# A minibinder against a Treponema amidohydrolase-related protein

The binder covers a patch of loops and helices on an amidohydrolase-related domain-containing protein from Treponema. This surface mixes acidic side chains with arginines, prolines and aromatic rings.

Target sequence: MTDYHVHIGQFEDVYYYADRVFSALKTCGTDEVYFSSTTSCMYFKECSDLTDKSDLKAQAPSAKNLYEGIKEEVSNALLAAKKIGIKAYALYWCVPELHKSLGFSVCEVMKTLPYEGFKIHPLAQKWNLSESFTALLTEEIFSYAEQNGLRIVIHCGDDTICSPRLFENQIKKHPKAIVQLAHSRPVNDTLYMLKKYPNTICDTAFAPKYVVGEIRNAGFSDRLLYGSDFPITHYRKIAPKEDPTEKELLEFLNN

Starting minibinder, 64 residues: MTEEEKEKEFEEFKKIAEKIFKKNGLKVDLDELRARYGEKLSLKSKNKAVDLYDEDGELVSAFF

Modelled complex:
Amino acid sequence: MTDYHVHIGQFEDVYYYADRVFSALKTCGTDEVYFSSTTSCMYFKECSDLTDKSDLKAQAPSAKNLYEGIKEEVSNALLAAKKIGIKAYALYWCVPELHKSLGFSVCEVMKTLPYEGFKIHPLAQKWNLSESFTALLTEEIFSYAEQNGLRIVIHCGDDTICSPRLFENQIKKHPKAIVQLAHSRPVNDTLYMLKKYPNTICDTAFAPKYVVGEIRNAGFSDRLLYGSDFPITHYRKIAPKEDPTEKELLEFLNN
Amino acid sequence: MTEEEKEKEFEEFKKIAEKIFKKNGLKVDLDELRARYGEKLSLKSKNKAVDLYDEDGELVSAFF
């Protein structure tokens, strides 16, 4: 079984070790995962959000240290997957302010590890398409994905910035890029995108039952992928005080 | 429900929702939520998650 929406790494005050996440999923019958690191959502010293938050700024890593830490984390996750016997496809979680701070291109990053696509979270990353740097970065991502037949997993939701239609212009312009509209919400916008753009798919990660039902009833079952959003599902329910063990993650999946 | 009762119900939801969304850094068009999910809505905020439920108690959306 393939899980098209998995995370590893730091989420809030808890660290989800990739070997523990992948081992629990493998034990429960998952053979392939597409994963991205939530460590990419951590603050770094050069974040615009920290301009008014001097205490957080003093504690945050530099952009360089965060990036190198994530690269090492993803590299170790891929090695752990190999040892466990699970096929793991890494998605580069793109952060516009990190690219701005470090001055590297999408192409340069994608050559550093065997990335199989991208993760975009418009809310977490404040994805402002009216800002020229972010607009050019977006074009670079979609162009690269199209040229290499790669996947872009985009967080979608009911908040203003996360509409499934946010990247409609880029999706239309890049028909060979595979765009996964994660969470499939709101369903009417997801259905609009599925009907209009053959290169769009969606997933079940935190998708309400009625959303899944409407997508299937509209005839798009083949383009509705299984995604768990594990282990964020664990965090939302348990709010652990310490980094979860493999046993705790396995018990959560079996319940 | 009468139209007057629907409006009163949604106005009370709006007051609660604006507070919760602002606390969580979310910008949500509440008229769009009404159009999508109706007037009798509730939010539950737990563990950095904000979940939206309809009048039947069914989960209809989740935010971050």
């Amino acid at each position: 079984m393939t899980d098209y929406h998995v995370h590893i790494g730091q989420f809030e005050d808890v660290y989800y070790y990739a070997d523990r996440v992948f081992s629990a999923l493998k034990t429960c019958g998952t053979d392939e995962v597409y994963f991205s690191s939530t460590t990419s959502c951590m603050y770094f010293k050069e974040c615009s959000d920290l301009t008014d938050k001097s205490d957080l700024k003093a504690q945050a890593p530099s952009a360089k240290n965060l990036y190198e830490g994530i690269k090492e984390e993803v590299s170790n996750a891929l090695l752990a997957a190999k040892k466990i016997g699970i096929k793991a496809y890494a998605l580069y979680w793109c952060v516009p302010e990190l690219h701005k701070s470090l001055g590297f291109s999408v192409c340069e990053v994608m050559k550093t590890l065997p990335y199989e696509g991208f993760k975009i979270h418009p809310l977490a990353q404040k994805w402002n398409l009216s800002e020229s740097f972010t607009a050019l970065l977006t074009e670079e991502i979609f162009s690269y994905a199209e040229q290499n037949g790669l996947r872009i997993v985009i967080h979608c939701g009911d908040d203003t910035i996360c509409s499934p239609r946010l990247f409609e212009n880029q999706i239309k312009k890049h028909p060979k890029a595979i765009v996964q509209l994660a969470h499939s919400r709101p369903v009417n916008d997801t259905l609009y995108m599925l009907k209009k753009y053959p290169n769009t798919i969606c997933d079940t990660a935190f998708a309400p039952k009625y959303v899944v039902g409407e997508i299937r009833n509209a005839g798009f079952s083949d383009r509705l992928l299984y995604g768990s959003d594990f282990p964020i599902t664990h965090y939302r329910k348990i709010a652990p005080k310490e980094d979860p063990t493999e046993k705790e993650l396995l018990e959560f999946l079996n319940n | 429900m009468t139209e007057e009762e629907k409006e009163k119900e949604f106005e009370e939801f709006k007051k609660i929702a604006e507070k919760i969304f602002k606390k969580n850094g979310l910008k949500v068009d509440l008229d769009e939520l009404r159009a999508r999910y109706g007037e009798k809505l509730s939010l539950k905020s737990k563990n950095k998650a904000v979940d939206l439920y309809d009048e039947d108690g069914e989960l209809v959306s989740a935010f971050f």

All structures and outcomes here are computed, and none has been confirmed by experiment. Each variant adds a mutation to the best design so far, and the mutation is kept only if predicted binding improves.

## Around the target's Asp158, Asp159 and Arg185

A62D changes an alanine in the binder's third strand whose backbone hydrogen-bonds to target Arg185. This variant is predicted to bind less tightly than the starting design. Asp62 forms a salt bridge with target Arg236, but target Tyr210 loses its hydrogen bond with binder Tyr37 and its packing with binder Val60. The new charge pair apparently does not repay the contacts it costs.

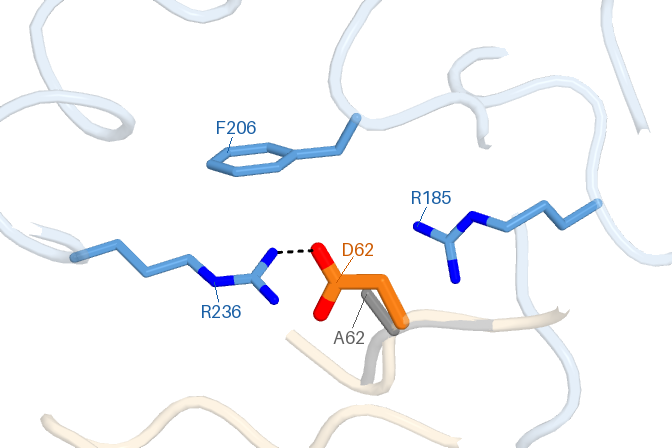
A62D beside target Arg185, Phe206 and Arg236, with the old side chain in gray, the new one in orange and target residues in blue. The close-ups each come from a single predicted structure, whose polar contacts are dashed; the text goes by what most predictions agree on, which may be fewer bonds.

Binder Val28 lies in a loop and rests against target Asp159. When V28L is introduced, modelled binding declines sharply. The binder can no longer be placed reliably, so there are no new contacts to interpret. Leucine is longer and branches farther from the backbone, which suggests that valine's particular shape matters.

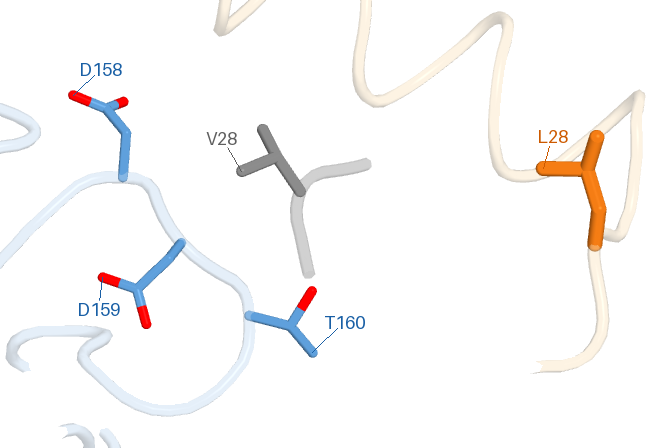
V28L laid onto the earlier design's pose, with target Asp158, Asp159 and Thr160.

V28D puts a carboxylate of similar size in place of the same valine, next to target Asp159. The predicted effect is strongly unfavorable. No dependable pose emerges. Losing the valine's nonpolar shape may be enough to explain this, and repulsion between the aspartates could add to it.

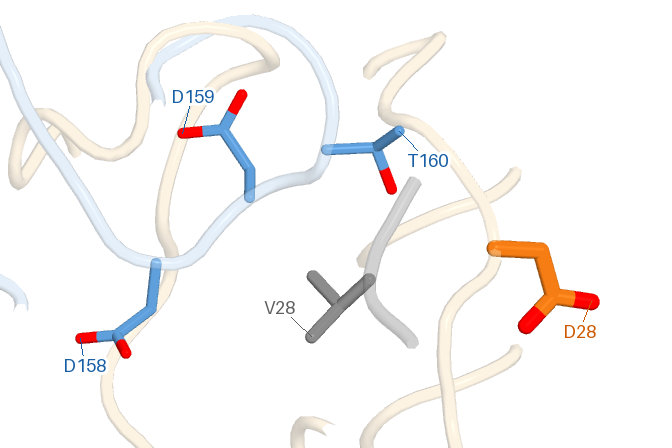
V28D superimposed on the earlier design's pose, near target Asp158, Asp159 and Thr160.

Phe63, in the binder's C-terminal loop, lies against target Asp158 and Asp159. For F63H, binding is expected to fall steeply. The arrangement of the complex becomes uncertain. Histidine keeps a ring, but a smaller and more polar one, which probably covers these side chains less well: even acidic residues offer carbon atoms to pack against.

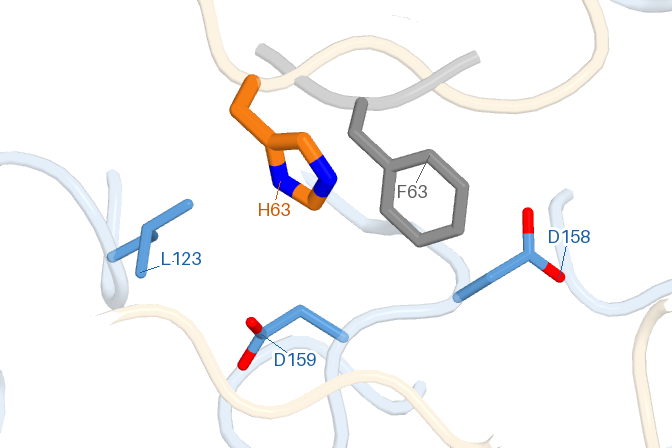
F63H with target Leu123, Asp158 and Asp159.

Y37K replaces a tyrosine in the binder's second helix that leans on target Asp158 and hydrogen-bonds to both it and target Tyr210. The mutation is predicted to reduce affinity greatly. The variant has no well-defined position on the target. Lysine could in principle pair with aspartate, but its flexible chain presumably cannot stand in for a rigid ring that holds a hydroxyl in place.

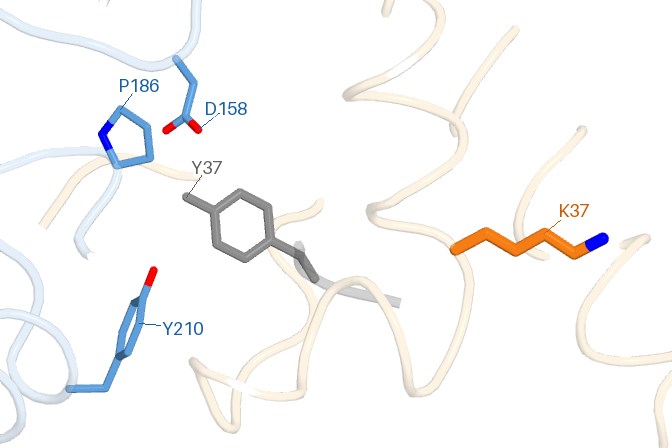
Y37K laid onto the earlier design's pose, with target Asp158, Pro186 and Tyr210.

## Binder loops facing the target's Glu12 and Asp159

K48E reverses the charge of a binder loop lysine that touches target Glu12. This variant is predicted to bind far less tightly than the best design so far. Glu48 still touches Glu12, bringing negative charges together, and binder Asn47 loses contact with target Ala239. Repulsion is the likely cause.

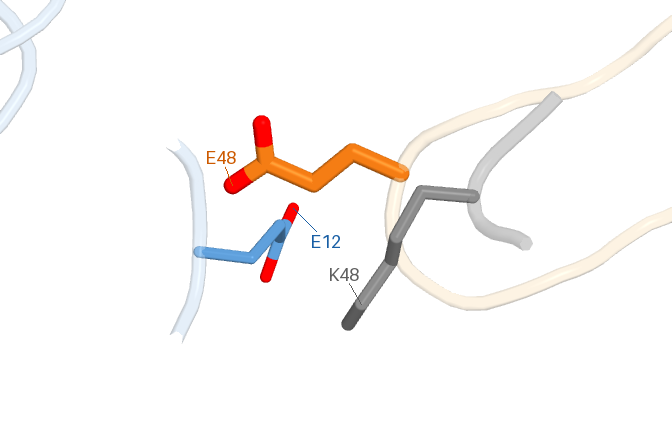
K48E next to target Glu12.

V28A trims the binder valine that meets target Asp159 to a methyl side chain. With this mutation, computed binding drops a long way. No trustworthy pose is found. Larger, charged and smaller replacements have now all fared badly, so the position seems to depend on valine's size and branching, whether for touching the target or for shaping the binder's loop.

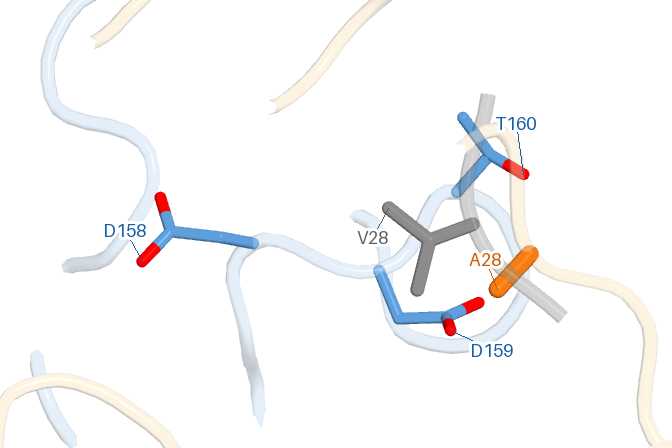
V28A with target Asp158, Asp159 and Thr160.

## Near the target's Tyr210 and Arg236

V60F enlarges a valine in the binder's third strand that meets target Tyr210 through packing and a backbone hydrogen bond. The prediction is strongly unfavorable. Where the binder sits becomes unclear. A phenyl ring may be too bulky here, and crowding could also displace the backbone from its hydrogen bond.

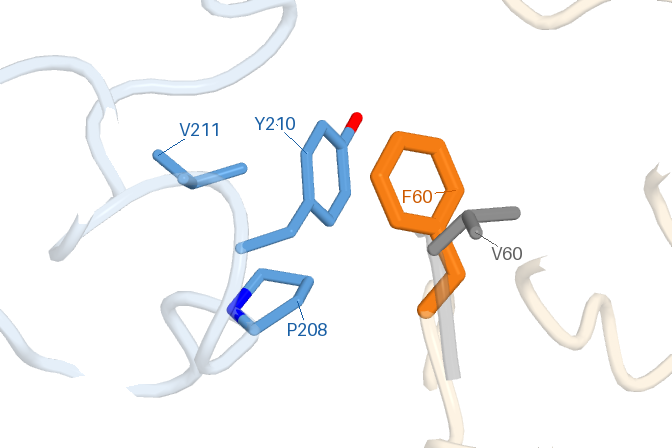
V60F overlaid on the earlier design's pose, with target Pro208, Tyr210 and Val211.

Y37R returns to the binder tyrosine that links target Asp158 and Tyr210. Binding is expected to fall heavily. The complex is too uncertain to show what arginine touches. Since both lysine and arginine lose ground, positive charge near Asp158 appears to be no substitute for tyrosine's shape and hydrogen-bond geometry.

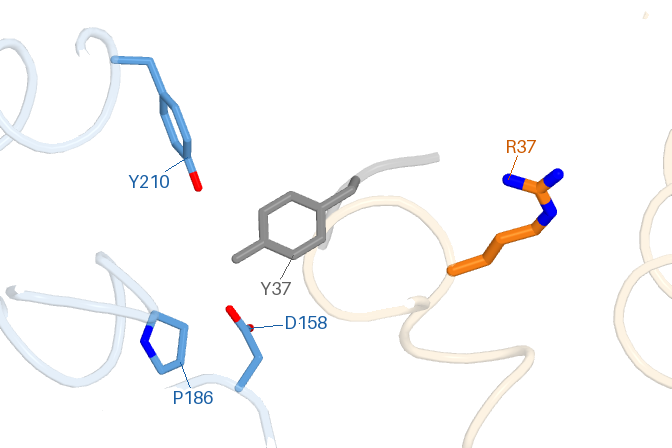
Y37R laid onto the earlier design's pose, with target Asp158, Pro186 and Tyr210.

N47F alters a binder loop asparagine that nestles against target Tyr235, Arg236 and Ala239 and hydrogen-bonds to the Arg236 backbone. The mutation is computed to reduce affinity. Of those partners, Phe47 touches only Ala239. Its side chain cannot make the hydrogen bond, and the added bulk seems to bring no compensating packing.

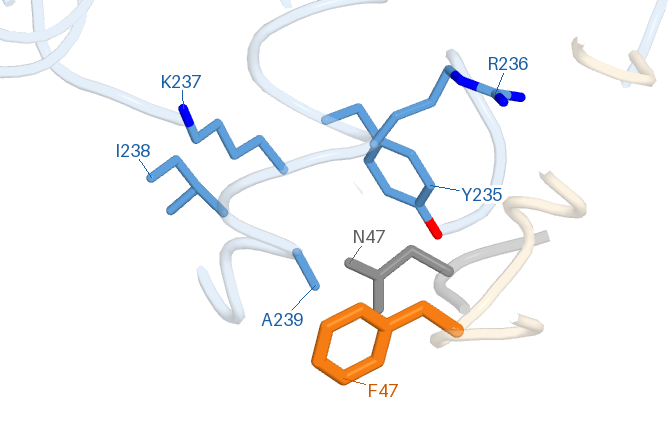
N47F beside the target stretch from Tyr235 to Ala239.

## Beside the target's Leu123 and Asp158

L26I moves the branch point of a binder loop leucine that contacts target Leu123 and Asp159. This variant is predicted to bind more tightly and replaces the starting design as the best so far. Ile26 keeps only the Leu123 contact, and the binder shifts on the target. Binder Arg36 gains a hydrogen bond to the backbone of target Asp158, while binder Asn47 and Asp51 now pack against target Glu12 and Arg236, respectively.

In exchange, binder Tyr37 loses its hydrogen bond to target Tyr210, and Asn47 gives up its hydrogen bond to target Arg236 and its contact with Ala239. The isoleucine's own contacts do not explain the gain, which may come from the overall shift.

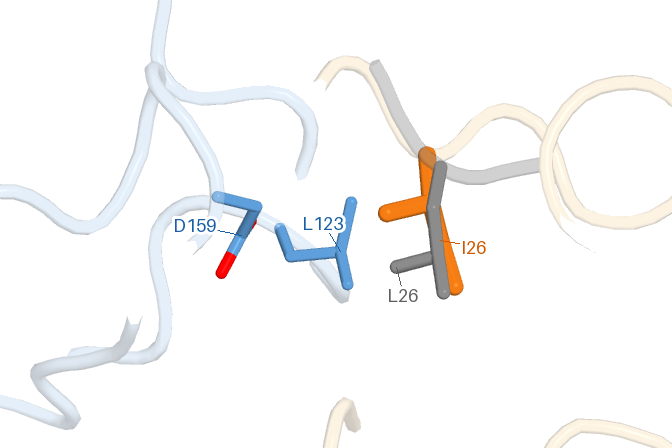
L26I with target Leu123 and Asp159.

With L26I carried forward, Arg36 in the binder's second helix forms a salt bridge with target Asp158, hydrogen-bonds to its backbone and lies along target Pro186. When R36Y is introduced, predicted binding declines severely. The binder has no reliable placement. Tyrosine cannot supply the salt bridge, so the mutation probably removes an anchor.

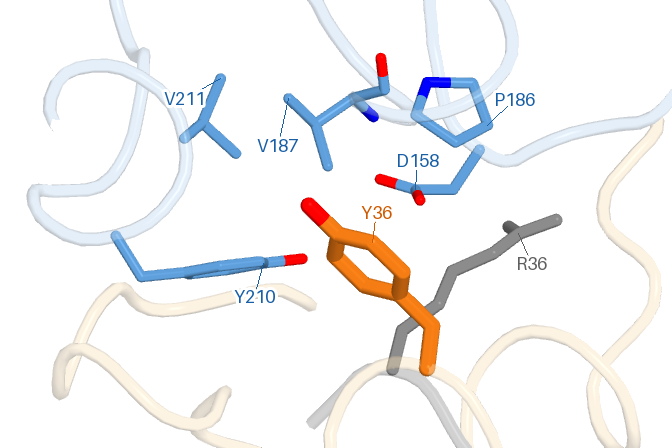
R36Y laid onto the earlier design's pose, near target Asp158, Pro186 and Tyr210.

## Along the target's Tyr235, Pro208 and Glu12

K46I affects the binder's first strand, where lysine rests on target Tyr235 and Ala239. The modelled result is a large loss of affinity. The pose is too doubtful to read contacts from. Isoleucine may lack the reach of lysine's long chain, although the loss of charge could matter too.

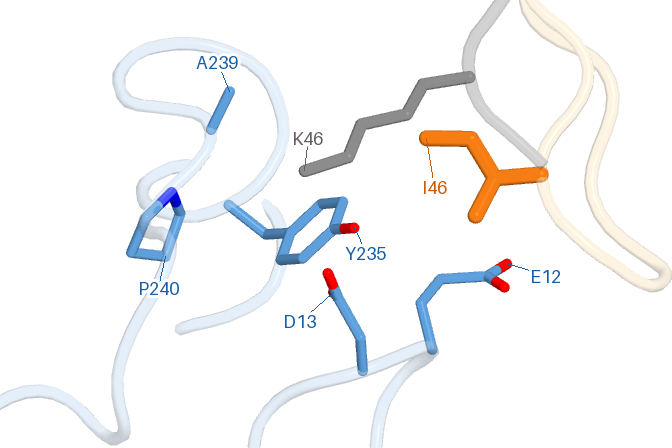
K46I with target Glu12, Asp13, Tyr235, Ala239 and Pro240.

E58F replaces a binder loop glutamate that touches target Pro208 and Lys209 and hydrogen-bonds to the Lys209 backbone. This variant is predicted to bind much less tightly than the best design so far. No convincing complex results. A carboxylate can accept a hydrogen bond from a backbone amide, and phenylalanine's inability to fill that role is a plausible cause.

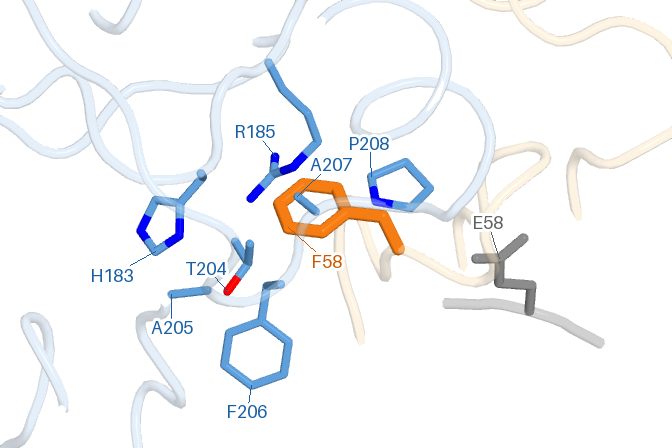
E58F superimposed on the earlier design's pose, near target Arg185, Phe206 and Pro208.

Binder Lys48 now lies against target Glu12 and Tyr43. When K48R is introduced, predicted binding improves, and the mutation is kept. Arg48 stays against Glu12, adding a salt bridge and a hydrogen bond from its own backbone. It also hydrogen-bonds to the backbone of target Cys41, while binder Asn47 gains a hydrogen bond to target Asp13. Arginine's longer reach and broad charged tip probably suit this acidic loop, consistent with the predicted loss for glutamate.

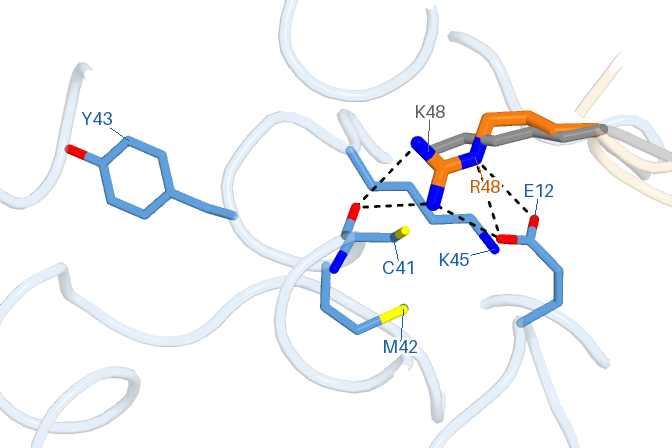
K48R with target Glu12, Cys41, Met42, Tyr43 and Lys45.

## What the target wants from a binder

The best design overall carries L26I/K48R and is predicted to bind far better than the start, with a confidently modelled interface.

Final sequence: MTEEEKEKEFEEFKKIAEKIFKKNGIKVDLDELRARYGEKLSLKSKNRAVDLYDEDGELVSAFF

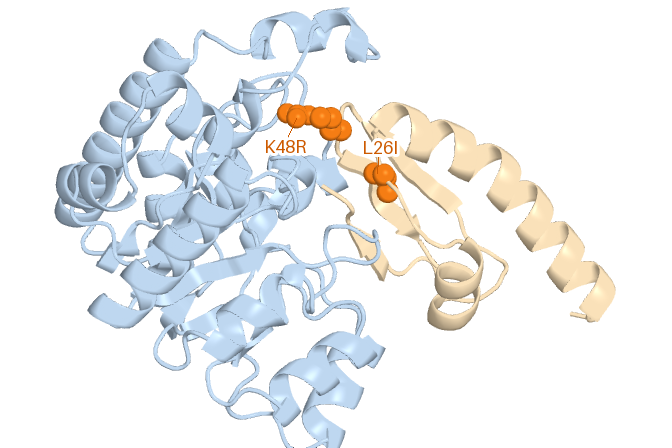
The whole final complex, with the target in pale blue, the binder in pale orange and the L26I/K48R side chains as orange spheres.

The predictions favor a binder that meets the target's acidic loops with well-placed arginines: Arg36 at target Asp158 and Arg48 at target Glu12. Around target Asp158 and Asp159 they also favor specific shapes, namely valine at binder position 28, tyrosine at 37 and phenylalanine at 63. Nearby, isoleucine is preferred to leucine at 26, perhaps for how it seats the binder.

Elsewhere on the binder, the predictions favor a long lysine at 46, hydrogen-bonding asparagine and glutamate at 47 and 58, and compact valine and alanine at 60 and 62, though each was compared with only one alternative. They argue against acids at 28, 48 and 62, against phenylalanine at 47, 58 and 60, and against trading Tyr37 for a positive charge simply because an acidic target residue lies close by.